Biochemist: This site on a HicA family toxin, from a type II toxin-antitoxin system of Pseudomonadota, mixes greasy side chains with histidines and charged groups. How does a nanobody cover the first kind while satisfying the others?

The target is: MYNIQKKRKGKQKCLPYGYNTWQGGAVKQSEFRRWLESQGVDVTNGTNHLKLRYHDKRSVMPRHPGDEIKDTLRKAILKQLGLN

The starting nanobody is: QVQLVESGGGVVQPGRSLRLSCAASGFTFILYVLGWYRQAPGKQRELVARIDIDGITTNYADSVKGRFTISRDNSKNTMYLQMNSLKPEDTAVYYCAANDAPEESDDFKYWGQGTQVTVSS

Structural biologist: Every structure and binding effect here is a computed prediction, not an experimental finding. Numbering runs sequentially along each chain, without an antibody scheme. Initially, the binder's CDR1 lies against a target helix, CDR2 meets target loops around His49 and Pro62, and CDR3 reaches the target's strands and its Thr47 loop.

Biochemist: The first step makes two binder swaps, Asp54→His and Thr57→Tyr. Both old residues hydrogen-bond to target His64, and Asp54 also rests on target Pro62. Is binding enhanced?

Structural biologist: No, predicted binding is diminished. No reliable pose emerges, so contacts cannot explain the loss, and neither swap can be singled out.

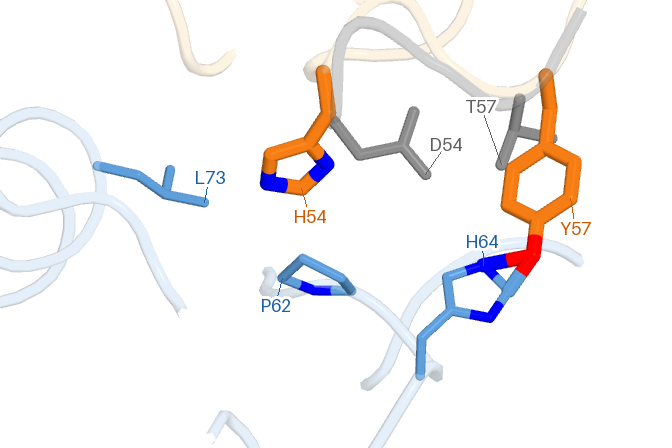
Asp54→His and Thr57→Tyr near target Pro62, His64 and Leu73, with old side chains gray, new ones orange and target residues blue. Throughout, dashed lines are the polar contacts of just the one model drawn; only those that persist from model to model count as bonds in the text.

Biochemist: Binder Ile56 has no steady target contact. Does Ile56→Arg weaken binding?

Structural biologist: No, modelled binding looks unaffected, so isoleucine stays. Arginine reaches target His64 and forms a salt bridge with target Asp67, but binder Glu104 loses some loop contacts, perhaps offsetting that.

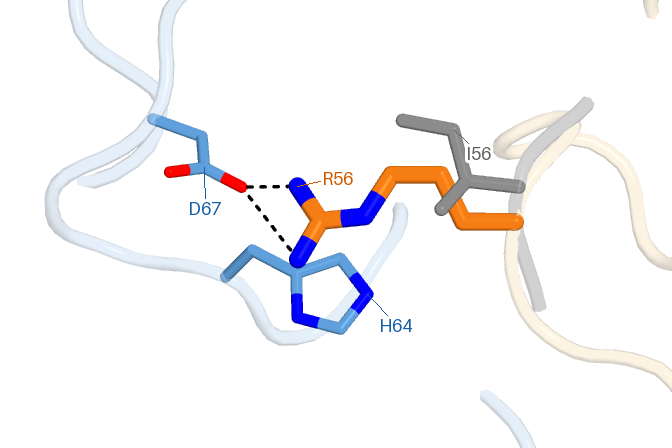
Ile56→Arg beside target His64 and Asp67.

Biochemist: Binder Asp52 and Glu104 both hydrogen-bond to target His49. Glu104 also bonds to the target backbone at Thr47 and Asn48 and touches target Lys51. Does Asp52→Thr with Glu104→Lys compromise recognition?

Structural biologist: Yes, predicted recognition is compromised, and the pose is uncertain. Removing two acids and placing lysine near target Lys51 may be electrostatically unfavorable, though either swap could be responsible.

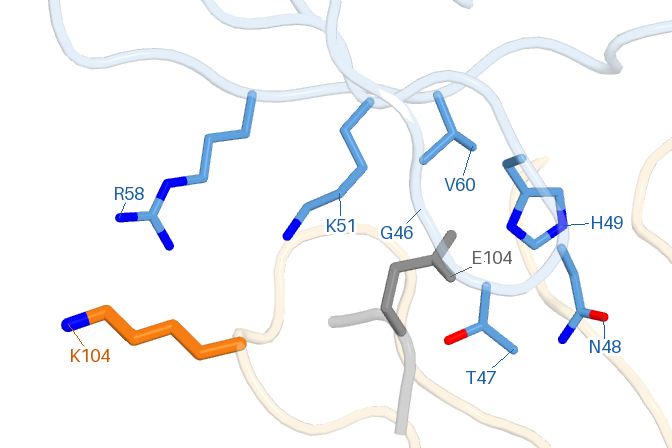
Glu104→Lys, laid onto the earlier design's pose, near target Thr47, His49 and Lys51.

Biochemist: Binder Asp100 makes no lasting contact with the target. With Asp100→Asn, would binding get stronger?

Structural biologist: No, it is expected to stay about the same. Asparagine finds no partner either, and binder Glu104 slips off target Lys51. The charge at position 100 seems to matter little.

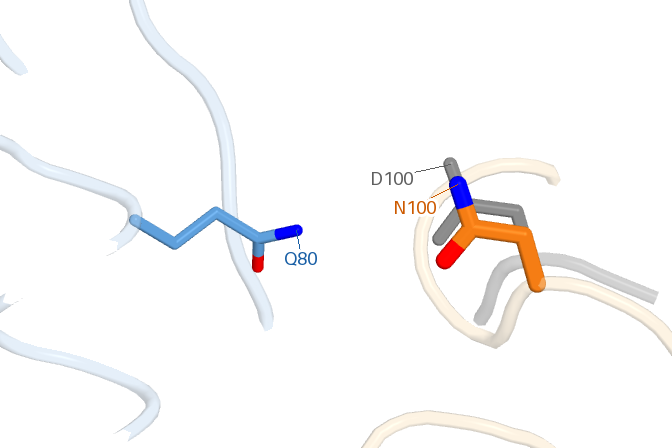
Asp100→Asn near target Gln80.

Biochemist: Glu104→Asp shortens the acid that holds the target's Thr47 to His49 loop. Would this variant outcompete the running best?

Structural biologist: Plausibly not; they are predicted to be evenly matched. Aspartate keeps the backbone bond to target Thr47 and gains a salt bridge to target Lys51, which may repay the lost hydrogen bonds.

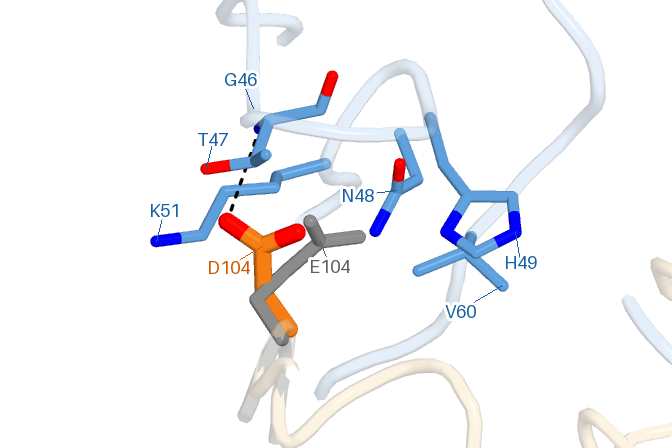
Glu104→Asp among target Thr47, Asn48, His49 and Lys51.

Biochemist: Binder Leu31 lies against target Ala76 and Gln80, while Glu104 holds that loop. Is binding enhanced by Leu31→Asn with Glu104→Gln?

Structural biologist: No, computed binding is diminished, with no dependable pose. Lost hydrophobic surface, lost charge or both could account for it.

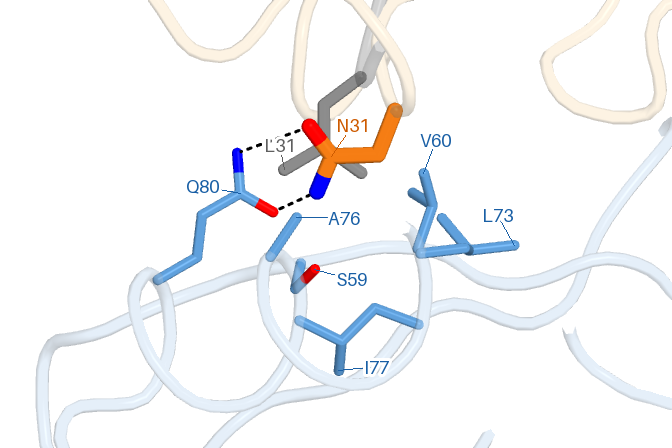
Leu31→Asn near target Val60, Ala76 and Gln80.

Biochemist: Binder Arg50 only grazes target Asn48, and Thr57 bonds to target His64. Does Arg50→Ser with Thr57→Tyr weaken binding?

Structural biologist: No, predicted binding looks unaffected. Serine has no steady partner, while tyrosine lies against target Asn48 and His64, possibly replacing the hydrogen bond with packing. Binder Glu103 also gains a salt bridge to target Arg58.

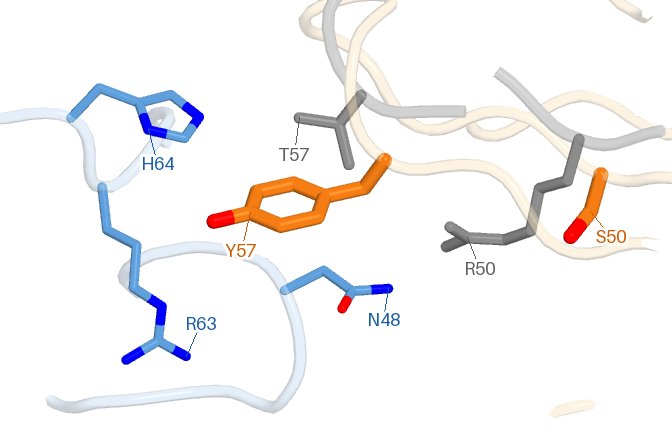
Arg50→Ser and Thr57→Tyr near target Asn48, Arg63 and His64.

Biochemist: Binder Ile30 touches target Thr72 and Leu73, and Asp54 meets target Pro62 and His64. Does Ile30→Leu with Asp54→Leu compromise recognition?

Structural biologist: Yes, modelled recognition suffers. The binder cannot be placed with confidence, so the cause remains open.

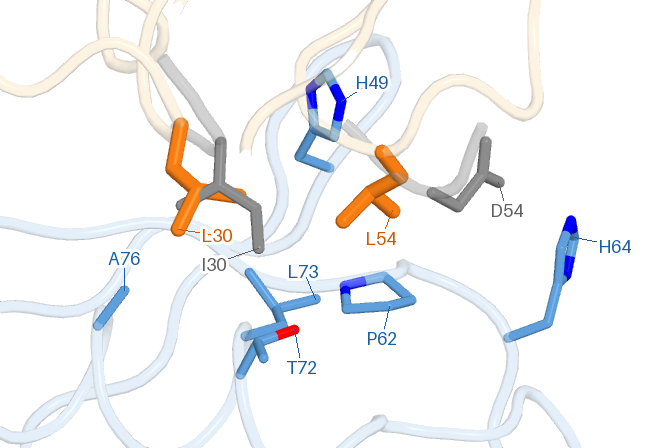
Ile30→Leu and Asp54→Leu near target Pro62, His64, Thr72 and Leu73.

Biochemist: If the binder carried Leu31→Trp and Thr57→Tyr, changing its contacts with target Ala76, Gln80 and His64, would binding get stronger?

Structural biologist: No, it is predicted to weaken instead, without a settled pose. Tyr57 is tolerated alongside Ser50, so tryptophan crowding the helix is a reasonable suspicion, although that swap is not isolated.

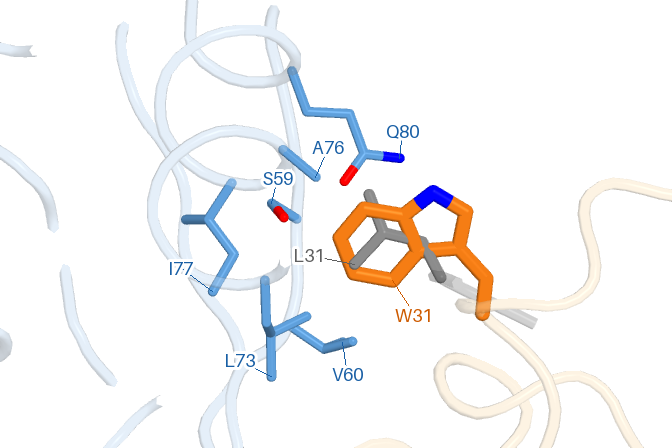
Leu31→Trp near target Leu73, Ala76, Ile77 and Gln80.

Biochemist: Leu31→Asp puts a charge where leucine meets target Ala76 and Gln80. Would it outcompete the running best?

Structural biologist: Plausibly not; they look evenly matched in the predictions. The pose changes, however: aspartate forms salt bridges with target Lys51 and Arg58 and a hydrogen bond with target His49. The tie therefore doesn't show that the helix accepts an acid.

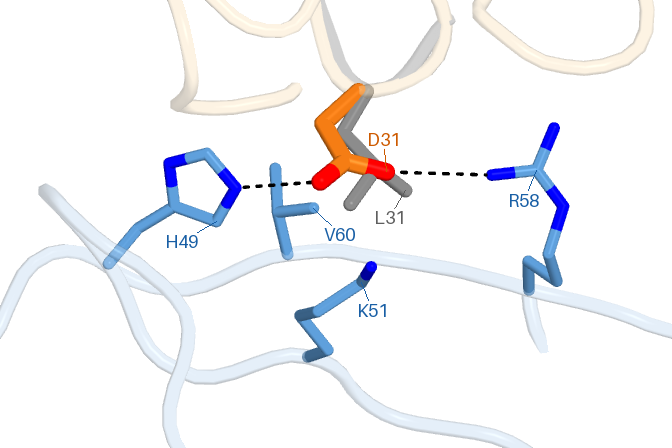
Leu31→Asp, with the old binder laid onto the new pose, near target His49, Lys51 and Arg58.

Biochemist: Asp54→Val removes an acid touching target Pro62 and His64. Is binding enhanced?

Structural biologist: No, computed binding is essentially unaltered. Valine settles against target Leu73, while binder Ile53 leaves target Pro62. The aspartate's hydrogen bond appears replaceable, perhaps by hydrophobic contact.

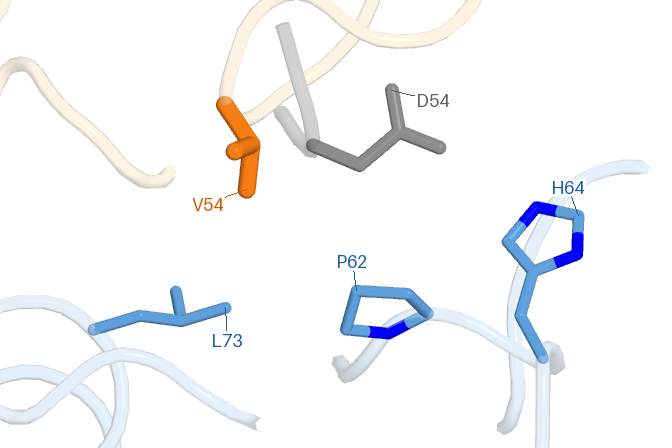
Asp54→Val near target Pro62, His64 and Leu73.

Biochemist: The running best is still the starting design, with Leu31 on the target helix and Thr57 bonded to target His64. Does Leu31→Met with Thr57→Leu weaken binding?

Structural biologist: No, modelled binding looks unaffected. Flexible methionine spreads across target Val60, Ala76, Ile77 and Gln80, and leucine touches target Asn48. Extra packing may merely balance the lost hydrogen bond.

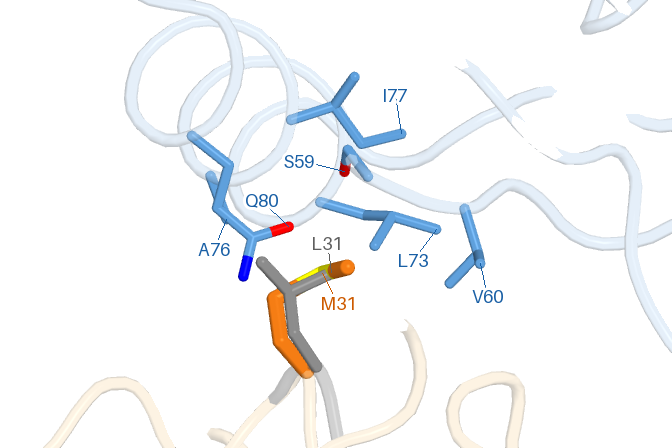
Leu31→Met among target Val60, Ala76, Ile77 and Gln80.

Biochemist: Binder Thr28 has no steady partner, and Pro102 sits on target Ser59 and Val60. Does Thr28→Asp with Pro102→Ser compromise recognition?

Structural biologist: No, predicted recognition improves, and both swaps enter the running best. Asp28 forms a salt bridge with target Lys79, and Ser102 touches target Arg58 and Ser59. The charge pair or a loop freed from proline's constraint could help; this step cannot separate them.

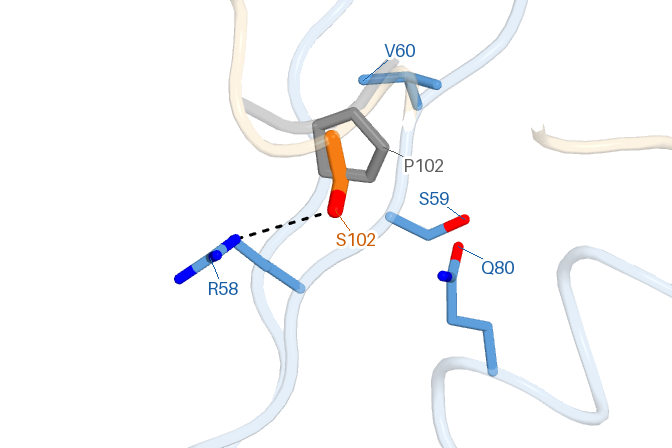
Pro102→Ser near target Arg58, Ser59 and Val60.

Biochemist: Binder Ser102 now touches target Arg58 and Ser59, while Ile56 still lacks a partner. With Ile56→Arg and Ser102→Trp, would binding get stronger?

Structural biologist: Yes, it is predicted to get far stronger, and both swaps are carried forward. Tryptophan covers target Lys51, Arg53, Arg58, Ser59 and Val60 and makes a backbone hydrogen bond to Lys51. Binder Ala101 adds one to target His49, and Arg56 pairs with target Asp67.

Since Arg56 alone is neutral in the starting design, tryptophan probably supplies most of the gain. Its broad ring suits the long hydrocarbon stems of lysine and arginine.

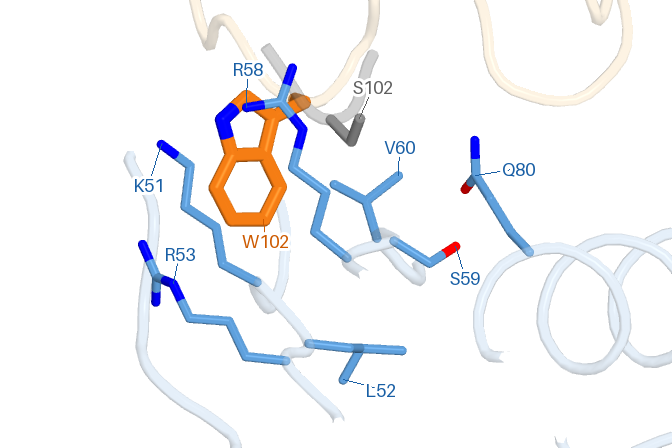
Ser102→Trp among target Lys51, Arg53, Arg58, Ser59 and Val60.

Biochemist: Binder Glu104 now lies along target Gly46 to His49 and Lys51, hydrogen-bonding to the loop's backbone and His49. Would Glu104→Ser outcompete the running best?

Structural biologist: No, it is predicted to lose, so glutamate stays. Serine only brushes target Thr47 and Lys51, and binder Trp102 loses its backbone bond. Serine is probably too short to anchor this stretch of CDR3.

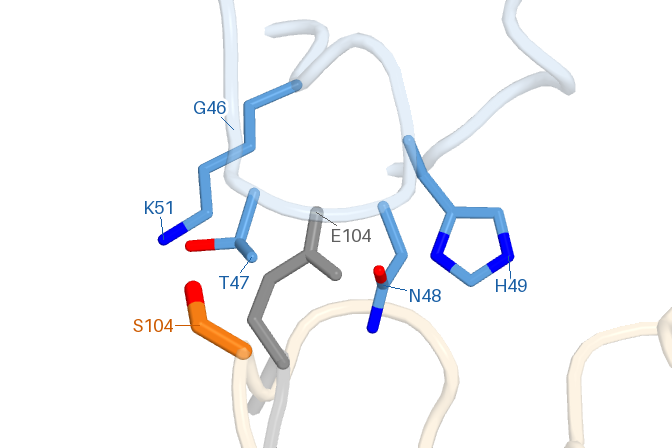
Glu104→Ser near target Thr47, Asn48, His49 and Lys51.

Biochemist: Binder Ile30 now rests against target Thr72, Leu73 and Ala76. Is binding enhanced by Ile30→Ala?

Structural biologist: Yes, computed binding is enhanced, making this the running best. Alanine touches only target Leu73, but binder Leu31 and Ile53 now reach that leucine too, and Asp28 hydrogen-bonds to target Gln80. A smaller side chain seemingly lets its neighbors settle against the helix.

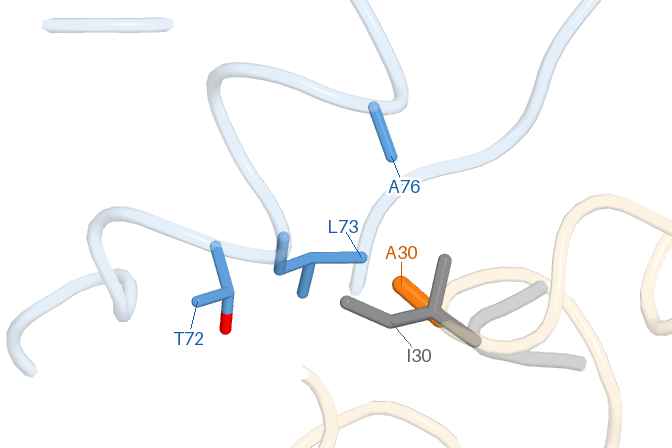
Ile30→Ala beside target Thr72, Leu73 and Ala76.

Biochemist: Binder Ala30 touches target Leu73, and Asp54 touches target Pro62. Does Ala30→Leu with Asp54→Tyr weaken binding?

Structural biologist: Yes, predicted binding weakens greatly. Leucine contacts target Thr72, Leu73 and Ala76, and tyrosine stays on target Pro62. However, binder Leu31 and Ile53 lose target Leu73, and framework Asn74 loses its hydrogen bond to target Thr72. Bulk at position 30 may prop the surfaces apart, though tyrosine could share the blame.

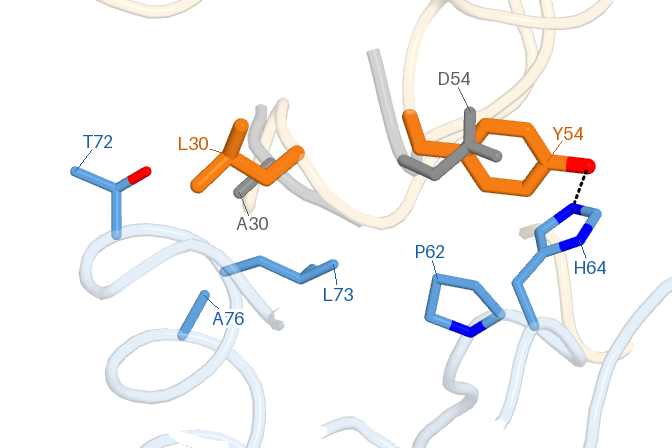
Ala30→Leu and Asp54→Tyr near target Pro62, Thr72, Leu73 and Ala76.

Biochemist: Which design is best overall?

Structural biologist: The one carrying Thr28→Asp, Ile30→Ala, Ile56→Arg and Pro102→Trp. It is predicted to bind far better than the start, with a confidently modelled interface.

Its sequence is: QVQLVESGGGVVQPGRSLRLSCAASGFDFALYVLGWYRQAPGKQRELVARIDIDGRTTNYADSVKGRFTISRDNSKNTMYLQMNSLKPEDTAVYYCAANDAWEESDDFKYWGQGTQVTVSS

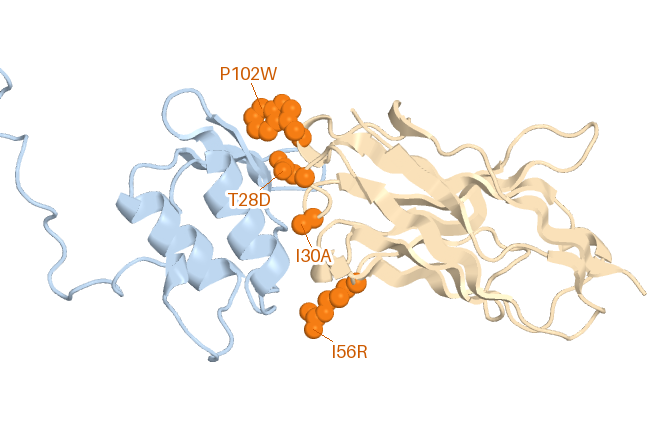
The whole final complex, with the target pale blue, the binder pale orange and side chains that differ from the start as orange spheres.

Biochemist: So what does this target want from a binder?

Structural biologist: The predictions favor tryptophan at binder position 102, across the target's basic strands, and an acid at 104 that reaches the target's Thr47 loop. They favor a small residue at 30, with hydrophobic Leu31 and Ile53 closing around target Leu73. Binder Asp52 keeps its hydrogen bond to target His49, while Asp28 and Arg56 add polar contacts whose separate benefit is unproven.

The predictions argue against bulk at 30 and serine at 104. Less certainly, because the swaps come in pairs, they also discourage lysine or glutamine at 104, asparagine or tryptophan at 31, and large side chains at 54.